# Shaping a minibinder for an Asp23/Gls24 family protein

A phenylalanine juts from a helix of the target, and several side chains of the starting binder gather around its ring. The target is an Asp23/Gls24 family envelope stress response protein from Cytobacillus, and its partner is a helical minibinder of 89 residues. All structures and outcomes here are computed predictions, untested by experiment.

Target sequence: MEKRDVEKQKVRKFIISSIVESNIRYLQMDGAEEKVRLIRRSSEDIITRLDDQVIIEVRLSIRPYKEVLTDLMILQKQIIEDIRLLTGLRVGKVVLKIEHCSIDSIEKT

Starting binder: MSELEKIAEEVEEVIEKEEDDPERLRKLLKKFVKELAKEGGIEGERAAEIHEGYIKHLSPEELREKMKEGLEVYKELKKEKKKKKKKKK

Backbone model:
């Protein structure tokens, strides 16, 4: 990798963050509330290393529900496939870190 | 001036005036991502495709926030080019 490509890496990280954010939003189709979200609602929660392979850490807050583990596995797979398909970059791994599990009361409606 | 520069100026404008038209913001963000991705060696059509599905559901505020993120990346690109010119002296 050429060191002069630091600018390209910043662009690539921006695009990768968008792919991750897109997949998180799609996971929660039709839901009025976010049960899986970036812990600070910020792209800073998506830590990307662009060495020989893309390595991504995603810091999440979740609200427990029956299918959450299955949905996180789907999310991980979709992020990997989307990055490979849409950017052409090699993906080494995507780590979903559950840093907060919210037990906040569910709003009555 | 380049297409990216033209789009970045428009992005700055809509952020400053807090543009509220979601369709205008979506079209502009899509164009911005397309051109910005080329700087990263990513085909612009692929990048625009990613953002089309994503931005469809964003509020005007969320769209402007994503534009701010992209604009910061654009500004860093320009700063790095200036630093490289200074180092060559």
């Amino acid at each position: 990798m050429e060191k002069r490509d630091v600018e390209k890496q910043k662009v690539r990280k921006f695009i990768i963050s968008s792919i991750v954010e897109s997949n998180i939003r799609y996971l929660q189709m039709d839901g009025a509330e976010e049960k899986v979200r970036l812990i600070r609602r910020s792209s800073e929660d998506i830590i990307t290393r662009l060495d020989d392979q893309v390595i991504i850490e995603v810091r999440l807050s979740i609200r427990p529900y029956k299918e959450v583990l299955t949905d996180l596995m789907i999310l991980q797979k979709q992020i990997i496939e989307d990055i490979r398909l849409l950017t052409g970059l090699r993906v080494g791994k995507v780590v979903l870190k559950i840093e907060h599990c919210s037990i906040d009361s569910i709003e009555k409606t | 001036m380049s297409e990216l520069e033209k789009i970045a100026e428009e992005v700055e404008e809509v952020i400053e005036k807090e543009e509220d038209d979601p369709e205008r913001l979506r079209k502009l963000l899509k164009k911005f991502v397309k051109e910005l991705a080329k700087e990263g060696g990513i085909e612009g059509e692929r990048a625009a495709e990613i953002h089309e599905g994503y931005i469809k559901h964003l509020s005007p505020e969320e769209l402007r926030e994503k534009m701010k993120e992209g604009l910061e990346v654009y500004k860093e690109l320009k700063k790095e080019k200036k630093k490289k010119k200074k180092k060559k002296k």

That phenylalanine is target Phe14. Each design adds mutations to the template, meaning the best binder so far. Mutations always belong to the binder, and the residues they contact belong to the target.

## The rim of the site

Q: Binder Ala47 grazes target Ile15, and Glu62 forms a salt bridge with target Arg25. Does A47Y+E62V help or hurt?

A: It is predicted to hurt. No reliable binding pose emerges, so crowding by tyrosine and loss of the salt bridge are only possible explanations.

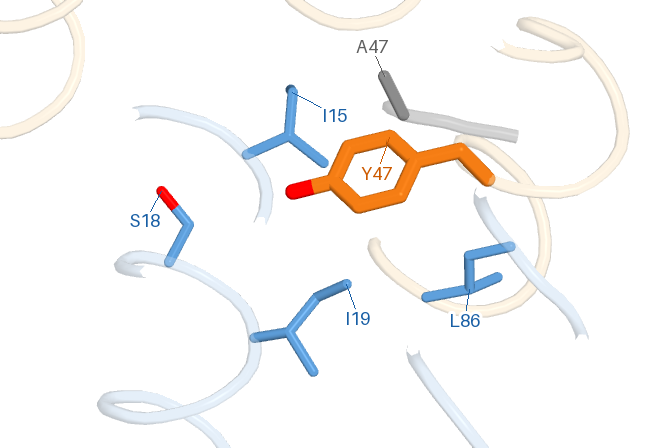
A47Y near target Ile15, Ser18, Ile19 and Leu86, with the old side chain gray, the new one orange and target residues blue. These views use one predicted model apiece and draw its polar contacts as dashes; some don't hold up in repeat predictions, and the text doesn't count them.

Q: Binder Gly40 makes a backbone hydrogen bond to target Arg12, while Val73 rests against target Lys10, Val11 and Phe14. Could G40L+V73L tighten the hold?

A: No, the modelled hold is far looser, and the binder's placement is uncertain. Either larger side chain may crowd the interface.

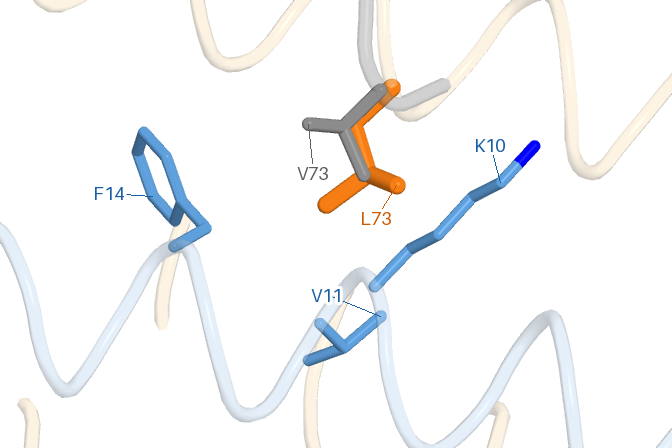
V73L beside target Lys10, Val11 and Phe14.

Q: Binder Ile42, in a loop, touches target Arg12, Ile15 and Thr87, while His57 just reaches target Arg25. Can I42L+H57M out-bind the template?

A: Yes, by prediction it can, and it becomes the template. Leu42 keeps those contacts and adds target Leu86, while Met57 lies against target Arg25, Tyr26 and Met29. Either may help by burying more nonpolar surface.

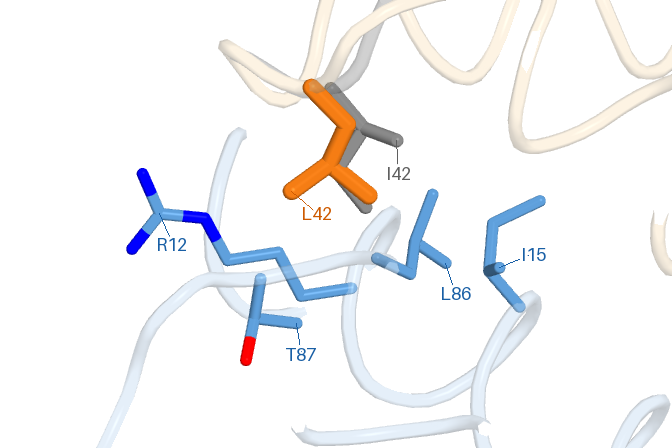
I42L among target Arg12, Ile15, Leu86 and Thr87.

Q: Binder Gly53 skims target Tyr26, and Glu76 pairs with the charge of target Lys10. Would binding be better or worse after G53D+E76N?

A: Neither, it is expected to be similar, so the template stays. Asp53 still only skims Tyr26, and Asn76 touches Lys10 without a salt bridge, suggesting that this bridge matters little.

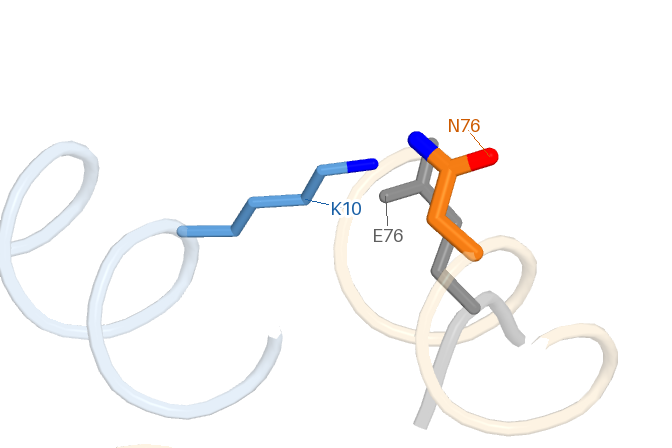
E76N next to target Lys10.

Q: Binder Gly40 bonds to target Arg12. Binder Arg46 hydrogen-bonds to the backbone of target Leu85 and leans on it and Leu86. Does G40M+R46E help or hurt?

A: It hurts predicted binding badly, leaving no dependable pose. Methionine adds bulk and glutamate cannot donate arginine's hydrogen bond, so either could be responsible.

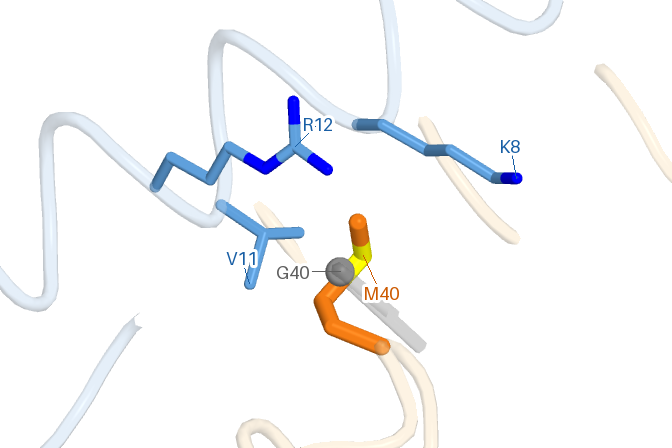
G40M near target Lys8, Val11 and Arg12.

Q: Binder Glu62 pairs with target Arg25, and Leu77 covers target Glu7 and Val11. Could E62N+L77R give a tighter hold?

A: No, a much looser hold is predicted. The complex is too uncertain to read, but losing a salt bridge or placing a charge beside Val11 could be costly.

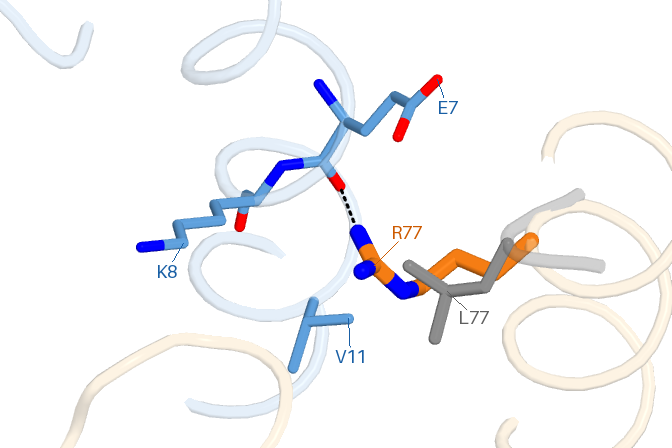
L77R near target Glu7, Lys8 and Val11.

Q: Binder Gly41, in the loop, brushes target Arg12, while Arg46 holds target Leu85 and Leu86. Can G41A+R46F out-bind the template?

A: No, it is predicted to fall short. Ala41 gains contact with target Lys8 and a backbone hydrogen bond to Arg12. Phe46 keeps Leu86 but loses the bond to Leu85, which may outweigh those gains.

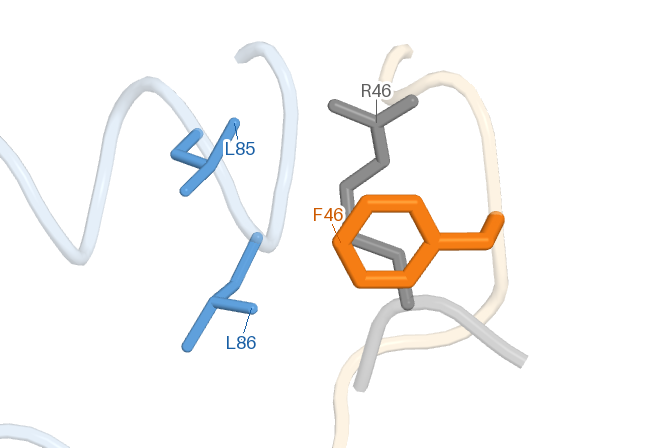
R46F beside target Leu85 and Leu86.

## Around target Phe14

Q: Binder Lys66 touches target Phe14, hydrogen-bonds to Ser18 and pairs with Glu21. Binder Lys84 pairs with target Glu7. Would binding be better or worse after K66R+K84L?

A: Worse, according to the model. Arg66 keeps Phe14 and Glu21 but loses Ser18, and Leu84 finds no lasting partner. The lost polar contacts are a plausible cause.

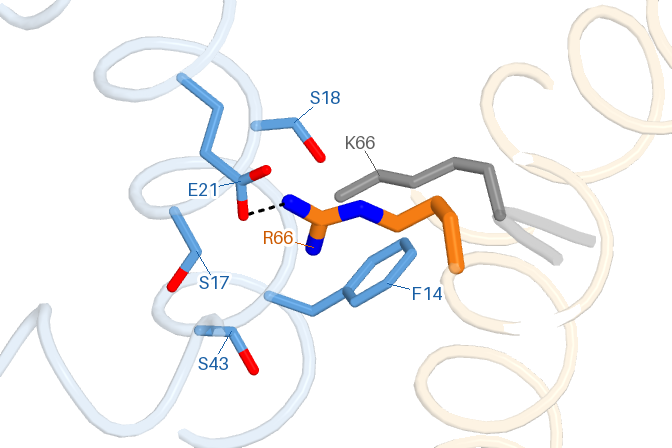
K66R among target Phe14, Ser18 and Glu21.

Q: Binder Gly40 bonds to target Arg12, and Glu69 lies on target Phe14, near the like charge of Glu21. Does G40F+E69K help or hurt?

A: It hurts greatly in the prediction, and no trustworthy pose results. Lysine should ease the repulsion, so the bulky ring at position 40 is a suspect, though unproven.

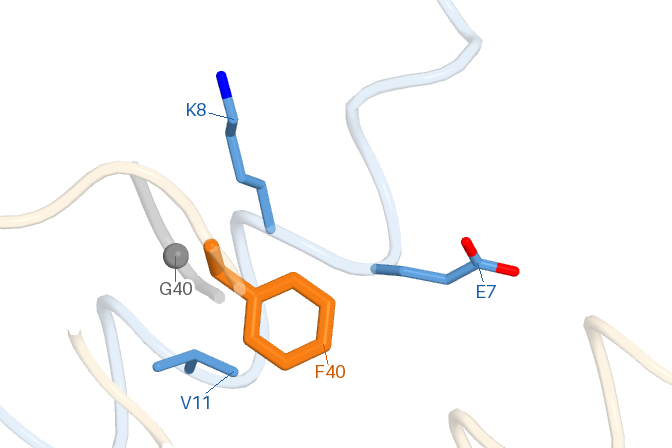
G40F near target Glu7, Lys8 and Val11.

Q: Binder Glu69 rests on target Phe14, which neighbouring Gly70 only grazes. Could E69D+G70M strengthen the hold?

A: No, the computed hold is far looser, with no settled placement. Aspartate may be too short to cover the ring, or methionine too large to fit beside it.

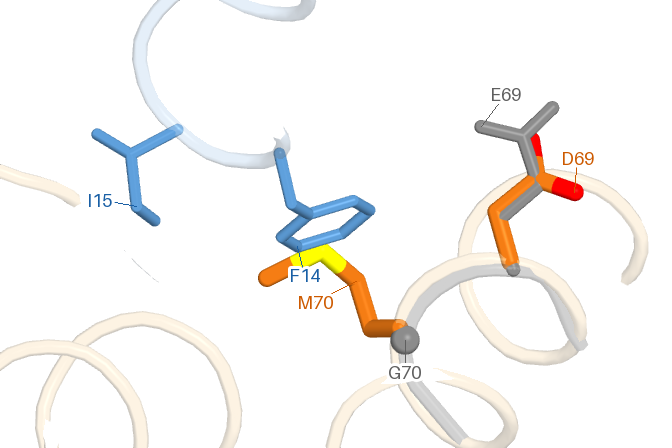
E69D+G70M laid onto the template's pose, beside target Phe14 and Ile15.

Q: Binder Gly40 bonds to target Arg12, and Val73 meets target Val11 and Phe14. Can G40S+V73I out-bind the template?

A: No, its predicted binding falls far short, and its pose is unclear. Both additions are small, which suggests little spare room at one or both positions.

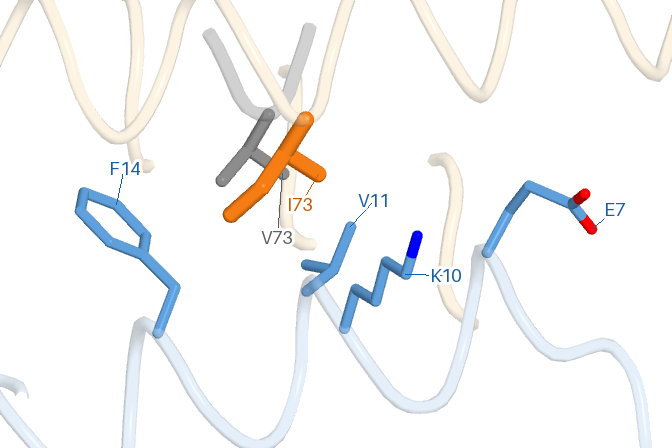
V73I near target Glu7, Lys10, Val11 and Phe14.

## The binder's third helix and its neighbours

Q: Binder Ile50 touches target Leu86. Binder Tyr54 lies along target Glu21, Ser22 and Arg25, hydrogen-bonding to Glu21. Would binding be better or worse after I50F+Y54F?

A: Far better, the model predicts, and this becomes the template. Phe50 spans target Ile19, Ser22, Asp82 and Leu86, while Phe54 gives up the hydrogen bond and adds contact with Ser18. Binder His51 and Glu69 gain hydrogen bonds to target Ser18 and Ser43, respectively. Phe50 probably fills space between two target helices, though neither mutation is tested alone.

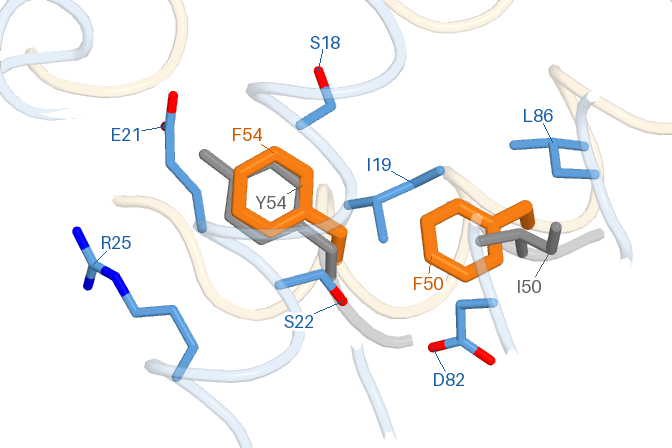
I50F+Y54F with target Ser18, Ile19, Glu21, Ser22, Arg25, Asp82 and Leu86.

Q: Binder Ala47 now brushes target Leu86, and Leu77 covers target Glu7 and Val11. Does A47I+L77V help or hurt?

A: It helps predicted binding, and both mutations join the template. Ile47 nestles against target Ile15 and Leu86. Val77 keeps only Glu7, while binder Leu36 picks up Val11. Better filling of the nonpolar patch may explain the gain.

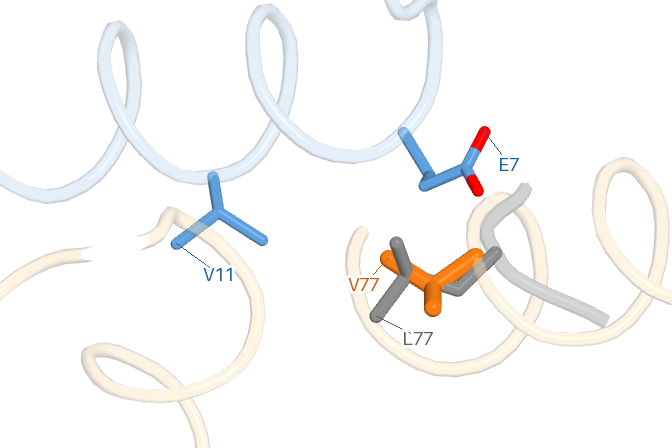
L77V beside target Glu7 and Val11.

Q: Binder Glu39 lightly touches target Lys8 and Val11, and Gly40 bonds to target Arg12. Could E39D+G40L give a tighter hold?

A: No, the expected hold is looser. Asp39 forms a salt bridge with Lys8, and Leu40 contacts Lys8, Val11 and Arg12. However, the hydrogen bonds to target Arg12 and Leu85 disappear, along with some packing against target Ile15, so the new contacts may displace more useful ones.

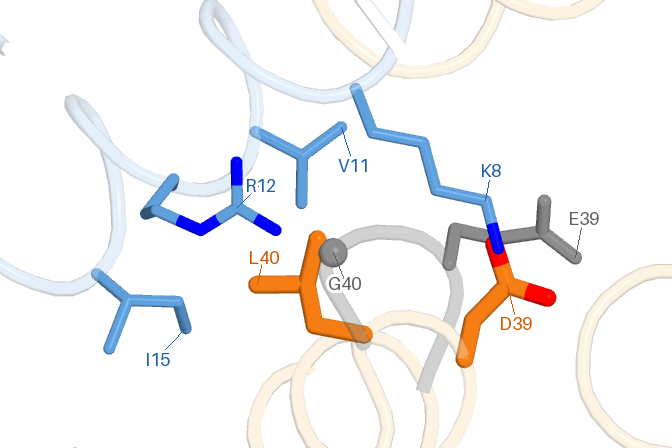
E39D+G40L near target Lys8, Val11, Arg12 and Ile15.

Q: Binder Phe50 spans target Ile19, Ser22, Asp82 and Leu86, while Val73 meets target Lys10, Val11 and Phe14. Can F50M+V73M out-bind the template?

A: No, it falls far short in the model. Met50 retains only Ile19 and Leu86, Met73 keeps valine's partners, and binder Arg46 loses its hydrogen bond. Flexible methionines may fit these spaces less snugly.

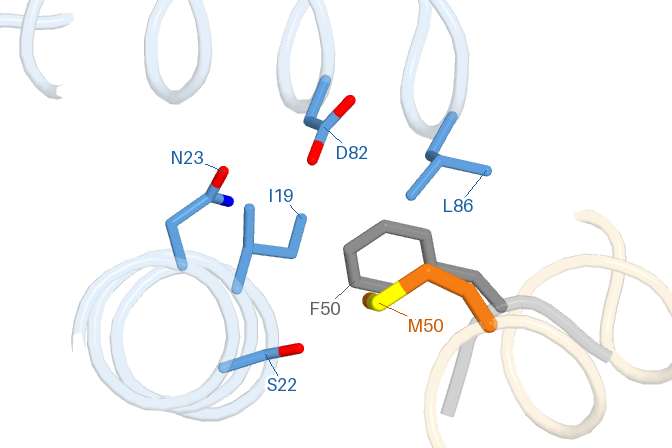
F50M among target Ile19, Ser22, Asp82 and Leu86.

## From the periphery to the centre

Q: The binder's own Ile15, in its first helix, and Glu18, in a loop, make no lasting target contact. Would binding be better or worse after I15V+E18G?

A: Neither, predicted binding is similar, and the template stays. Both replacements also lie away from the target, which probably explains it.

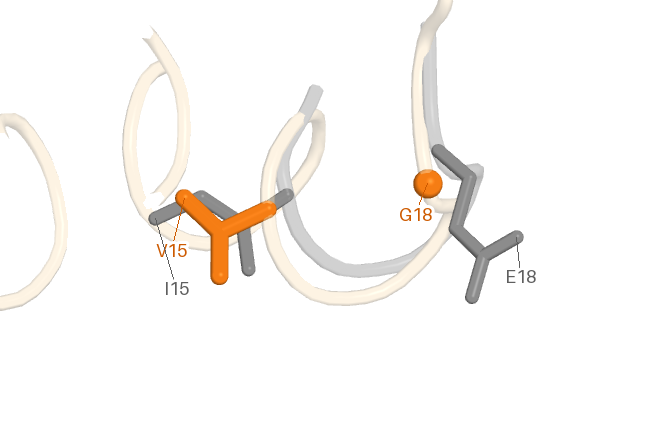
I15V+E18G on the binder, with no target residue close enough to draw.

Q: Binder Asp20, in a loop, has no steady partner, while Lys84 forms salt bridges with target Asp5 and Glu7. Does D20E+K84R help or hurt?

A: Neither, by prediction, so the template is unchanged. Glu20 remains unengaged, and Arg84 pairs with Glu7 alone. Keeping a positive charge may be enough at this edge.

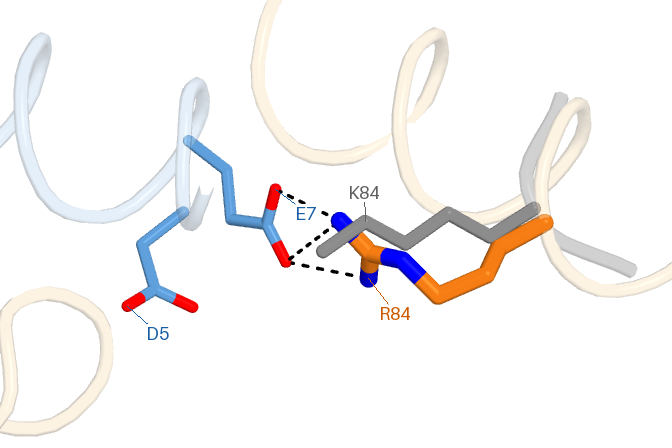
K84R beside target Asp5 and Glu7.

Q: Binder Phe50 sits among target Ile19, Ser22, Asp82 and Leu86, and Gly70 grazes target Phe14. Could F50R+G70V tighten the hold?

A: No, the modelled hold is looser. Arg50 pairs with Asp82 and hydrogen-bonds to target Tyr26 but leaves Ile19 and Ser22. Val70 touches Phe14, while binder Leu36, Lys66 and Glu69 all lose it. The new polar bonds apparently do not repay the lost packing.

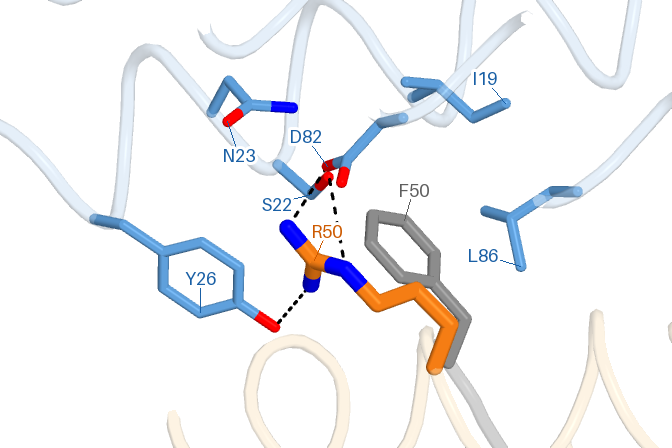
F50R among target Ile19, Ser22, Tyr26, Asp82 and Leu86.

## The whole interface

The best design carries I42L+A47I+I50F+Y54F+H57M+L77V. It is predicted to bind far better than the start, with a confidently modelled interface.

Final binder: MSELEKIAEEVEEVIEKEEDDPERLRKLLKKFVKELAKEGGLEGERIAEFHEGFIKMLSPEELREKMKEGLEVYKEVKKEKKKKKKKKK

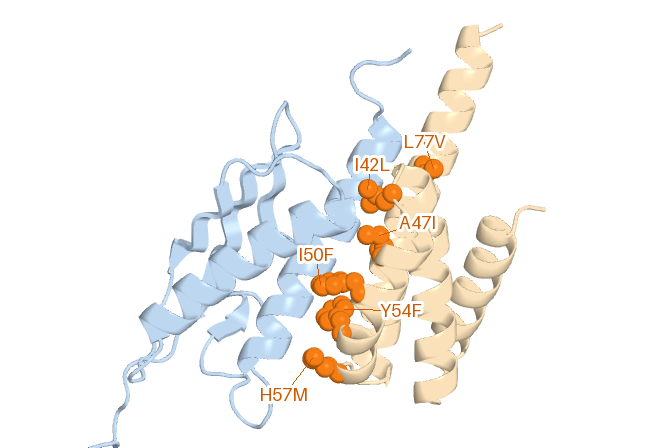
The final complex, with the target pale blue, the binder pale orange and side chains that differ from the start as orange spheres.

The predictions favor nonpolar side chains along the binder's third helix and the loop before it. Leu42 and Ile47 cover target Ile15, aromatic Phe50 bridges target Ile19 and Leu86, and Phe54 and Met57 flank target Arg25. Because mutations come in pairs, each residue's share is an inference.

They also favor keeping the surrounding polar contacts: binder Arg46 to the backbone of target Leu85, Glu62 to target Arg25, and Lys66 to target Glu21. The salt bridge from binder Glu76 appears dispensable.

Target Phe14 seems best served by the existing cradle of binder Leu36, Lys66, Glu69 and Val73. Every design that enlarges binder Gly40, Gly70 or Val73 fares worse, so the predictions favor avoiding extra bulk there and placing it where the third helix has room for it.